Engineer: How does a small binder grip a helical surface where aromatic rings lie among acidic and basic side chains? Our target is a hemerythrin-like metal-binding protein, and every mutation is in a helical minibinder.

The target sequence: MAAFQWKDEYNLNIEEIDKQHRKLMEIGKKAYDIAVIDDGYDRYDEIMTILDELLEYTKYHFEYEENMLKQYNYEHIHNQEEEHAFYVYKIKQVASREDIDENQRKVVLEIIDFLSKWISEHIMGADKEYAVFLKKLKVA

The starting binder: MKIPKKELKKILIKFTADAASNLLELLLENFGPEADEEYLDIANAVEMEIFKVFSRFLDGYKDQ

Here is the predicted structure of the unmutated complex.
Amino acid sequence: MAAFQWKDEYNLNIEEIDKQHRKLMEIGKKAYDIAVIDDGYDRYDEIMTILDELLEYTKYHFEYEENMLKQYNYEHIHNQEEEHAFYVYKIKQVASREDIDENQRKVVLEIIDFLSKWISEHIMGADKEYAVFLKKLKVA
Amino acid sequence: MKIPKKELKKILIKFTADAASNLLELLLENFGPEADEEYLDIANAVEMEIFKVFSRFLDGYKDQ
Repeated sequence: MAAFQWKDEYNLNIEEIDKQHRKLMEIGKKAYDIAVIDDGYDRYDEIMTILDELLEYTKYHFEYEENMLKQYNYEHIHNQEEEHAFYVYKIKQVASREDIDENQRKVVLEIIDFLSKWISEHIMGADKEYAVFLKKLKVA
Repeated sequence: MKIPKKELKKILIKFTADAASNLLELLLENFGPEADEEYLDIANAVEMEIFKVFSRFLDGYKDQ
């Protein structure tokens, strides 16, 4: 299955958030698309560069979400922050791994697949929950 | 408390990653490789819970 595939069910119908979620998925998909190439060329540096890009965009996106939710006193902000911190930790763990053989394409794909599944579940769970909250306040 | 929060965080992050890796190894050793995807799901889920516990502890930790 393709990692970081956008699905319409991810839409929270909050324009700036949906835009940022699409951008995050695009960056992750770039890493996936390179990682599935099996042409004998070493693509480790390209993939790690993209995972660094994913890390930086993810931190930006999570800060945007957290600032927005704090502005409106979202009562479950702590849970959001915990899940956000965990995902940042996992991307950092992967992006800084020097103990992966540079040509272990299968291991890299499993890591990308995990990152994809986790963020998708986060969007469908915690993000959907805050979207309901914001719409009740008529701010989204 | 005298341990700097920043240094304690570094240690807890390493502990969390090591614990998840050790859990995966224990699952493989005790049940064989046939369900390695299930072991990864378990290890990842437990890793997230460990991370949450330490994050909550660190939120209350005062080093001045």

Analyst: Covering rings can pay, but taking water away from nearby charges has a cost. All structures and outcomes here are computed, with no experiment behind them.

Engineer: What would you expect from p.Phe51Arg?

Analyst: Expect far weaker binding. Phe51, on the binder's second helix, rests against the target's Ala85, Phe86 and Tyr89. With arginine, no reliable bound arrangement emerges, plausibly because a charged group suits that nonpolar patch poorly. Phe51 stays.

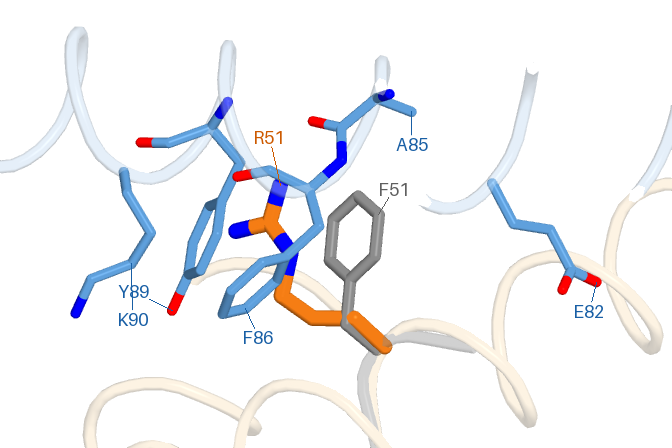
The p.Phe51Arg variant is laid onto the earlier pose, with the old side chain gray, the new one orange, and target residues including Ala85, Phe86 and Tyr89 blue. Dashes in these pictures mark polar contacts in a single prediction; the description keeps to bonds found in a majority of the models.

Engineer: Could p.Leu28Arg weaken the predicted interaction?

Analyst: Unlikely; it is predicted to strengthen it. Leu28, on the binder's first helix, has no lasting target contact, while arginine just reaches the target's Glu110, so charge attraction may help. The binder's Glu47 also gains a hydrogen bond to target Gln93 and loses its packing against target Phe86. This becomes the best design so far, the base for further mutations.

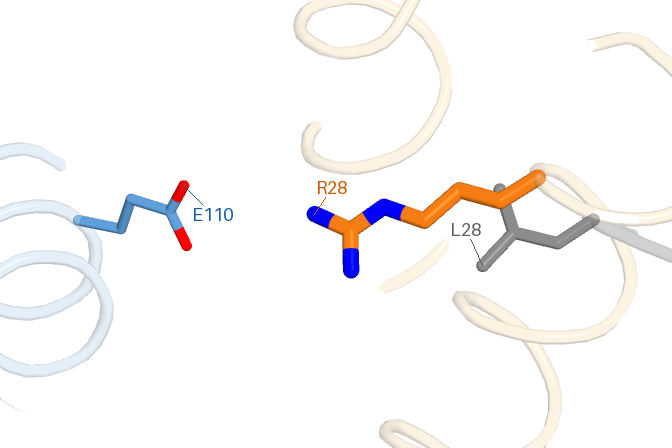
The p.Leu28Arg mutation is shown with target Glu110.

Engineer: How does p.Glu47Arg change predicted affinity?

Analyst: It probably lowers it sharply. Glu47, on the binder's second helix, hydrogen-bonds to the target's Tyr89 and Gln93, lies against Tyr89 and Lys90, and forms a salt bridge with that lysine. Arginine would put positive charge beside positive charge, which may be why no convincing complex is predicted. Glu47 is kept.

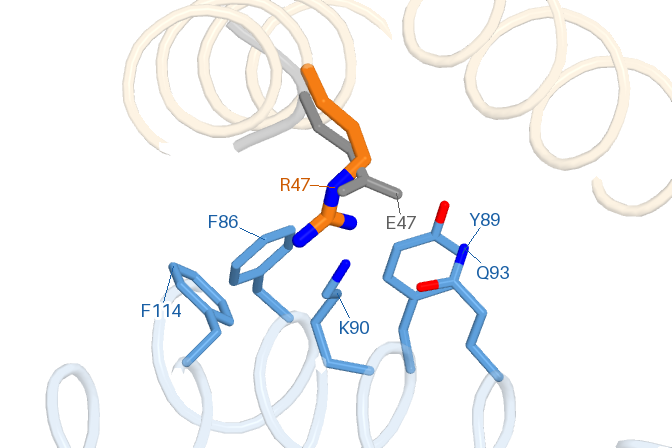
The p.Glu47Arg variant is overlaid on the earlier pose near target Tyr89, Lys90 and Gln93.

Engineer: What should I expect from p.Thr16Leu + p.Glu47Asp?

Analyst: Expect weaker binding, so neither is kept. On the binder's first helix, Thr16 only grazes target Tyr89, whereas leucine packs against it. Aspartate keeps the bonds to target Tyr89 and Lys90 and touches Phe86, but lacks the one to Gln93. The binder's Ala17 also loses its backbone hydrogen bond to target Tyr89. The shorter acid may strain this network, though the leucine could also be responsible.

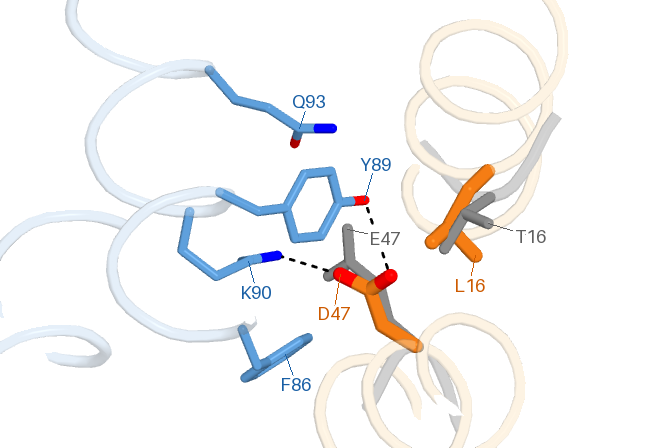
The pair p.Thr16Leu + p.Glu47Asp appears with target Phe86, Tyr89, Lys90 and Gln93.

Engineer: Could p.Thr16Lys + p.Leu40His weaken the modelled interaction?

Analyst: Yes, the predicted loss is large, and both are dropped. Beforehand, binder Thr16 brushes target Tyr89, and Leu40, on the binder's second helix, leans on target Glu110. The variant has no dependable placement, so the contacts cannot say which mutation does the harm.

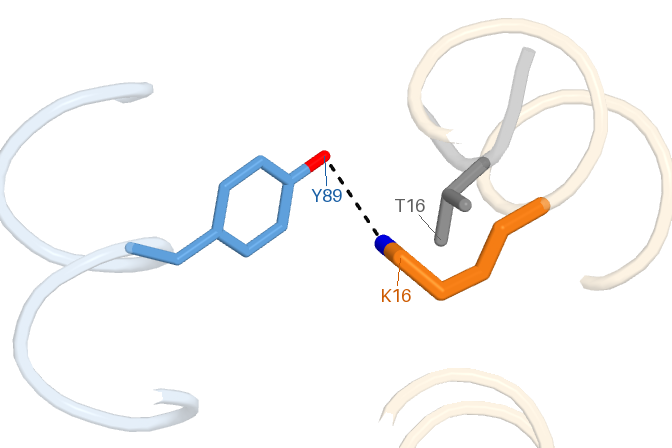
The p.Thr16Lys mutation is shown beside target Tyr89.

Engineer: What does p.Phe51Leu do to computed affinity?

Analyst: It probably lowers it greatly, so Phe51 stays. Leucine is still hydrophobic, yet the binder no longer settles convincingly on the target. The patch of target Ala85, Phe86 and Tyr89 seems to need a particular shape as well as a nonpolar partner.

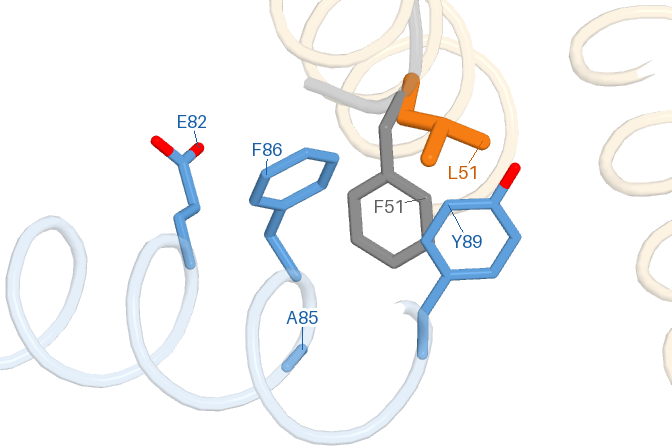
The p.Phe51Leu variant is placed on the earlier pose by target Ala85, Phe86 and Tyr89.

Engineer: What would you expect if p.Met48Arg were applied?

Analyst: Expect roughly unchanged binding. Met48, on the binder's second helix, contacts target Phe86. Arginine preserves that contact and adds a salt bridge to target Glu83, while binder Glu47 loses its hydrogen bond to target Gln93. Gain and loss may cancel, and the best design so far stands.

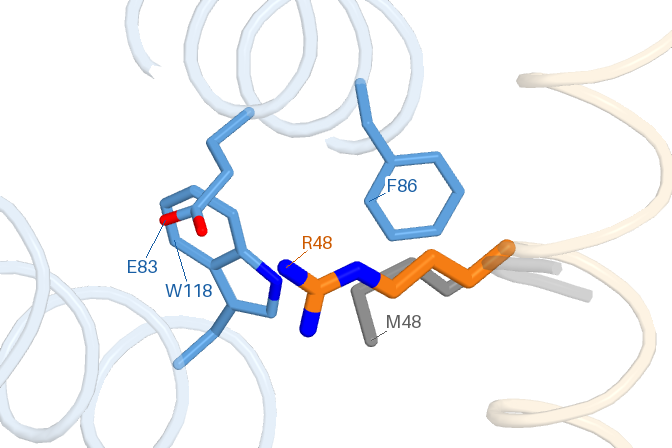
The p.Met48Arg mutation appears with target Glu83, Phe86 and Trp118.

Engineer: Could p.Phe51Val weaken predicted binding?

Analyst: Yes, it likely weakens it severely, and it is set aside. No trustworthy complex is predicted. Valine is short and branches near the backbone, so it presumably cannot span the target's Ala85, Phe86 and Tyr89 as the phenyl ring does.

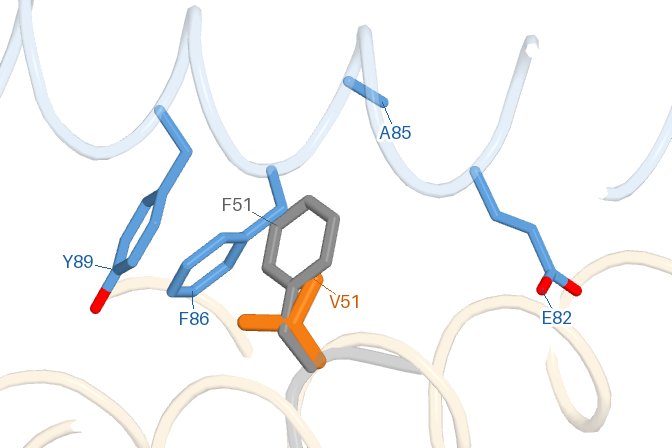
The p.Phe51Val variant is superimposed on the earlier pose beside target Ala85, Phe86 and Tyr89.

Engineer: How does p.Glu47Ile change modelled affinity?

Analyst: It probably lowers it a great deal, so Glu47 stays. The binder's placement becomes uncertain. Isoleucine offers nonpolar surface but cannot make glutamate's hydrogen bonds to target Tyr89 and Gln93 or its salt bridge to Lys90, suggesting that packing alone is insufficient here.

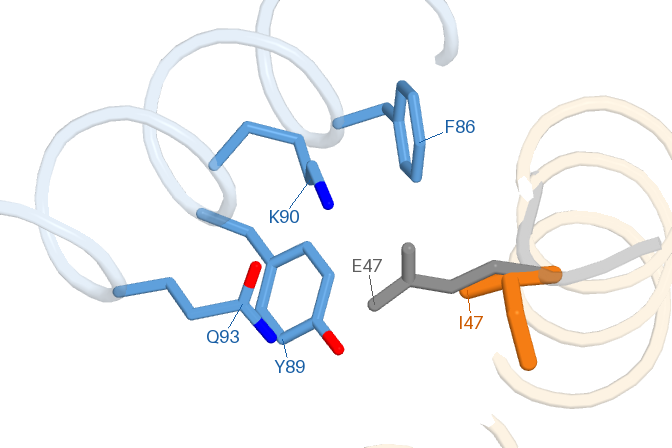
The p.Glu47Ile variant is laid onto the earlier pose with target Tyr89, Lys90 and Gln93.

Engineer: What do you expect of p.Phe51Met + p.Arg56Gly?

Analyst: Expect much weaker binding; neither carries forward. The binder gives up both its ring against the target's aromatic patch and the salt bridge from its second-helix Arg56 to target Glu82, and no clear docking results. Glycine can also loosen a helix, but these effects cannot be separated.

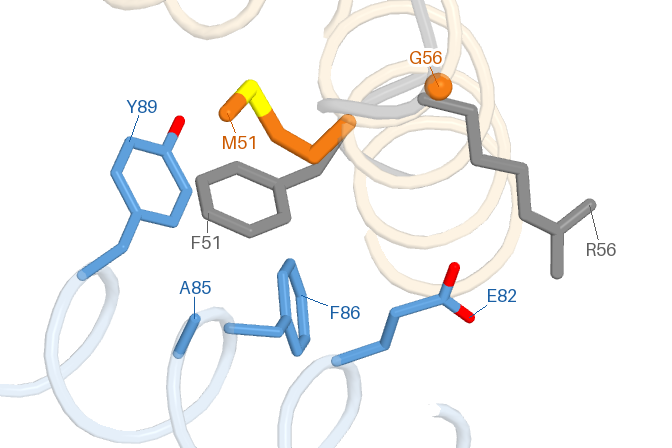
The p.Phe51Met + p.Arg56Gly variant is overlaid on the earlier pose near target Glu82, Ala85, Phe86 and Tyr89.

Engineer: Could p.Leu40Tyr + p.Phe51Val weaken the computed interaction?

Analyst: Yes, it is predicted to be far weaker, and the pair is dropped. Binder Leu40 and Phe51 normally meet target Glu110 and the aromatic patch, respectively, but this variant finds no reliable position. Since p.Phe51Val alone is already very damaging, we learn little about the tyrosine.

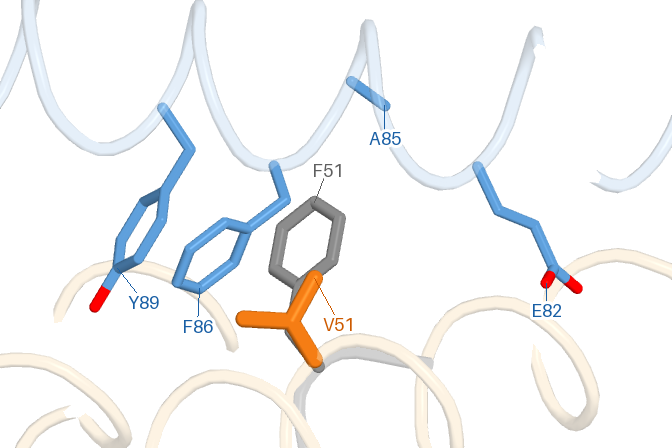
The p.Phe51Val mutation is shown with target Glu82, Ala85, Phe86 and Tyr89.

Engineer: How does p.Glu47Asn affect predicted affinity?

Analyst: It probably lowers it steeply, and Glu47 is retained. Asparagine can hydrogen-bond, but it is shorter and neutral, and yields no credible complex. The variant with similarly sized aspartate still docks and pairs with target Lys90, which points to the negative charge as important.

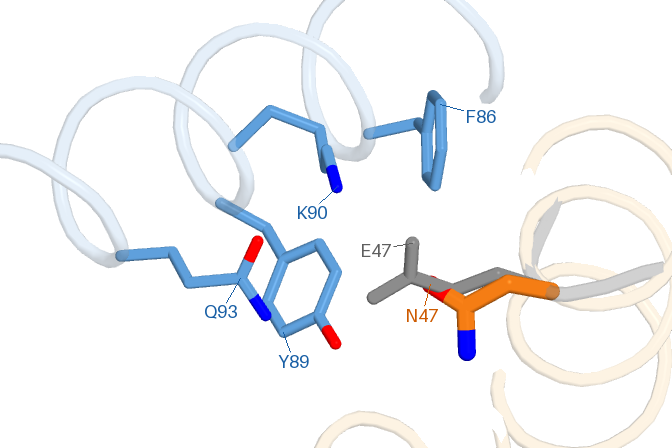
The p.Glu47Asn variant is placed on the earlier pose beside target Tyr89, Lys90 and Gln93.

Engineer: What would you expect with p.Thr16Trp + p.Phe51Trp?

Analyst: Expect far weaker binding, so both are discarded. Binder Thr16 and Phe51 both border target Tyr89, the former only lightly. Two bulky rings may crowd that area, but without a dependable bound structure neither can be singled out.

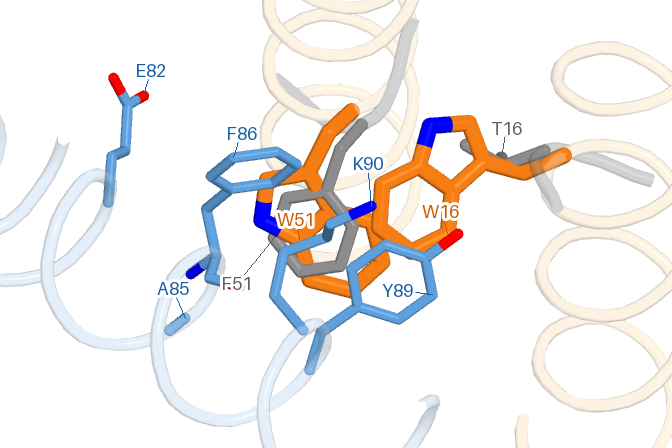
The p.Thr16Trp + p.Phe51Trp variant is superimposed on the earlier pose with target Ala85, Phe86 and Tyr89.

Engineer: Could p.Met48Phe weaken the predicted interaction?

Analyst: Unlikely; stronger binding is expected. Where methionine meets only target Phe86, phenylalanine reaches the target's Glu83, Phe86 and Trp118. Binder Glu47 also regains contact with target Phe86, and binder Lys52 with target Glu82. A rigid, flat ring plausibly fills this aromatic corner better than a flexible chain. Phe48 joins Arg28 in the best design so far.

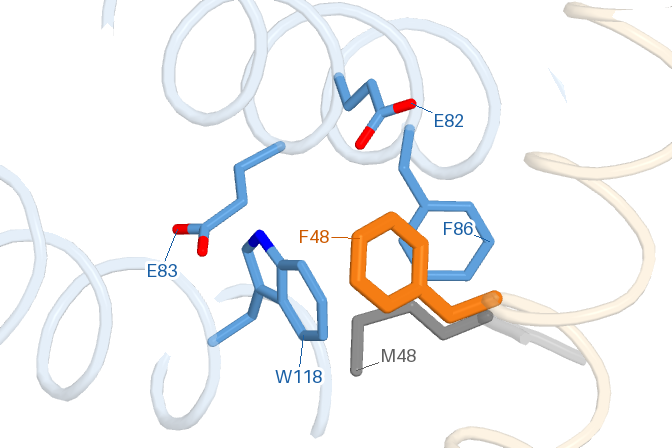
The p.Met48Phe mutation appears among target Glu82, Glu83, Phe86 and Trp118.

Engineer: How does p.Asn44Met + p.Phe48Trp change computed affinity?

Analyst: It probably lowers it, and neither is adopted. Asn44, on the binder's second helix, touches target Phe114 and can hydrogen-bond to Lys90. Methionine loses that bond while contacting target Phe114, Lys117 and Trp118. Tryptophan keeps the phenylalanine's partners and adds target Glu82, but binder Glu47 loses its bond to target Gln93. Broader contact may come with a poorer fit, from either mutation or both.

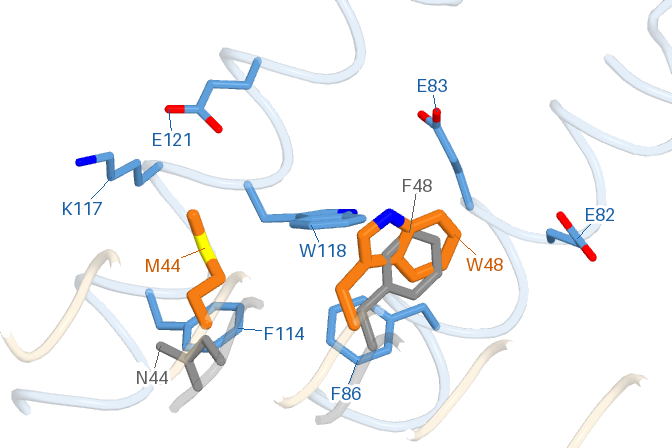
The pair p.Asn44Met + p.Phe48Trp is shown with target Glu82, Glu83, Phe86, Phe114, Lys117 and Trp118.

Engineer: What would you expect from p.Phe51Trp alone?

Analyst: Expect much weaker binding; Phe51 stays. Tryptophan lies against the same target residues, Ala85, Phe86 and Tyr89, so the contacts do not explain the drop. Its larger ring may simply fit less well.

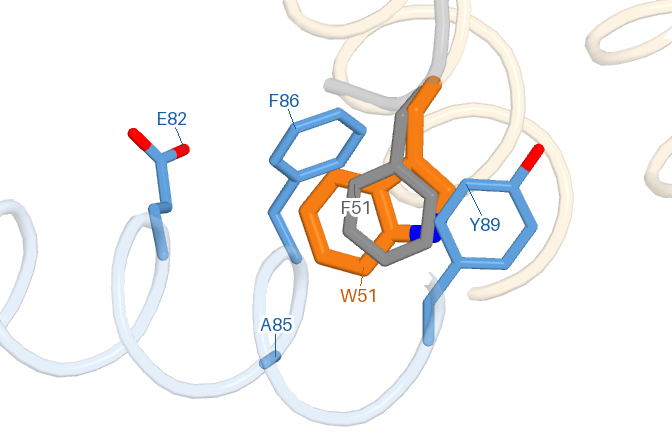
The p.Phe51Trp mutation appears beside target Ala85, Phe86 and Tyr89.

Engineer: Could p.Ile13Asp + p.Glu25Ser weaken modelled binding?

Analyst: Unlikely; the pair is predicted to strengthen it, and both enter the best design so far. Both sit on the binder's first helix. Position 13 contacts target Tyr89 before and after, while position 25 has no consistent target partner in either form. Binder Thr16 now rests properly against target Tyr89. That may help, but the contacts explain little, and neither mutation can take the credit alone.

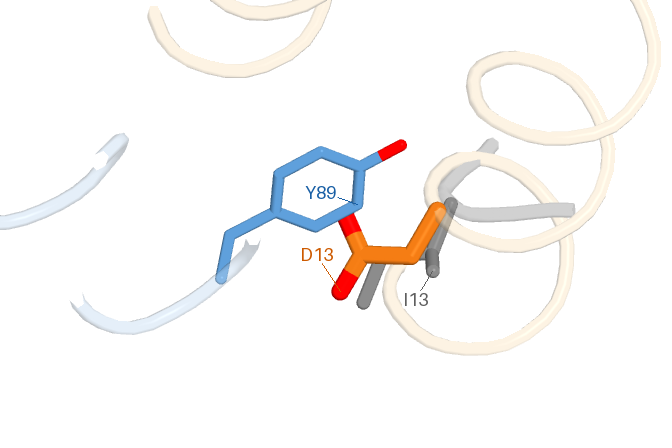
The p.Ile13Asp mutation is shown next to target Tyr89.

Engineer: How does p.Asn44Ser change predicted affinity?

Analyst: It probably leaves it about unchanged. Serine touches target Phe114 as asparagine does, and binder Phe48 picks up a contact with target Glu82 without evident benefit. Either small polar residue seems adequate, and Asn44 stays.

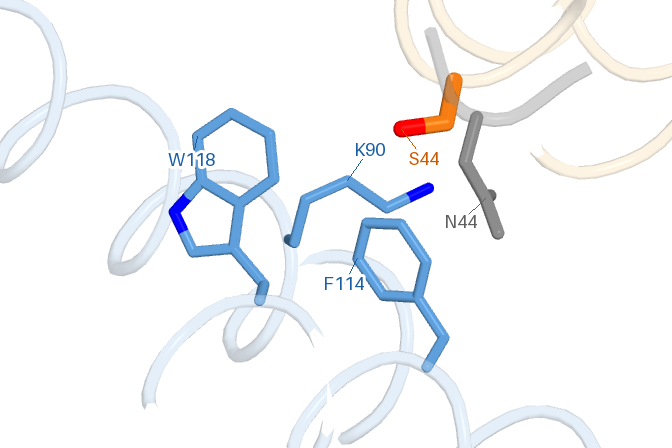
The p.Asn44Ser mutation appears with target Lys90, Phe114 and Trp118.

Engineer: Which design ranks highest overall?

Analyst: The one carrying p.Ile13Asp + p.Glu25Ser + p.Leu28Arg + p.Met48Phe. It is predicted to bind far better than the start, and its interface is modelled with confidence.

Its sequence: MKIPKKELKKILDKFTADAASNLLSLLRENFGPEADEEYLDIANAVEFEIFKVFSRFLDGYKDQ

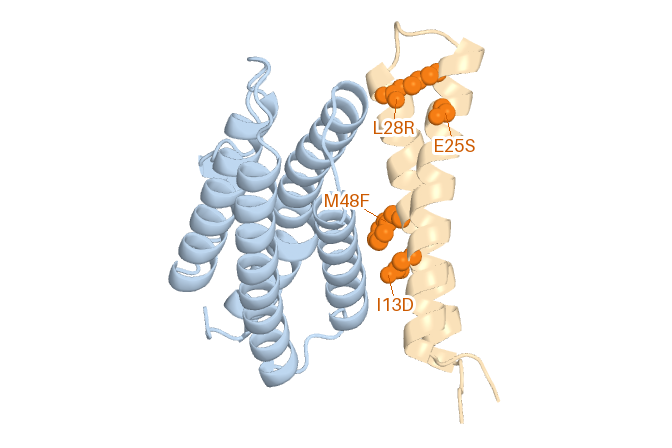
The whole final complex is shown with the target pale blue, the binder pale orange and the side chains that differ from the start as orange spheres.

Engineer: So what does this target want from a binder?

Analyst: The predictions favor a core on the binder's second helix. Phe51 covers the target's Ala85, Phe86 and Tyr89. Glu47 supplies an acid that hydrogen-bonds to target Tyr89 and pairs with target Lys90. At binder position 48, phenylalanine reaches target Glu83, Phe86 and Trp118 and outranks methionine, which arginine roughly matches.

Around that core, they favor binder Arg28, which forms a salt bridge with target Glu110 in the final model despite lying near target Lys106, and accept asparagine or serine at binder position 44. The binder's Asp13, Thr16 and Ala17 backbone gather around target Tyr89, with Asp13 supported only in combination with Ser25. Binder Leu40 meets target Glu110, and binder Lys52 and Arg56 meet target Glu82, though no variant isolates their value.

The predictions argue most strongly against a smaller, larger or charged replacement for binder Phe51, and against removing or reversing the charge of binder Glu47. They also caution against adding bulk merely to touch more of the target.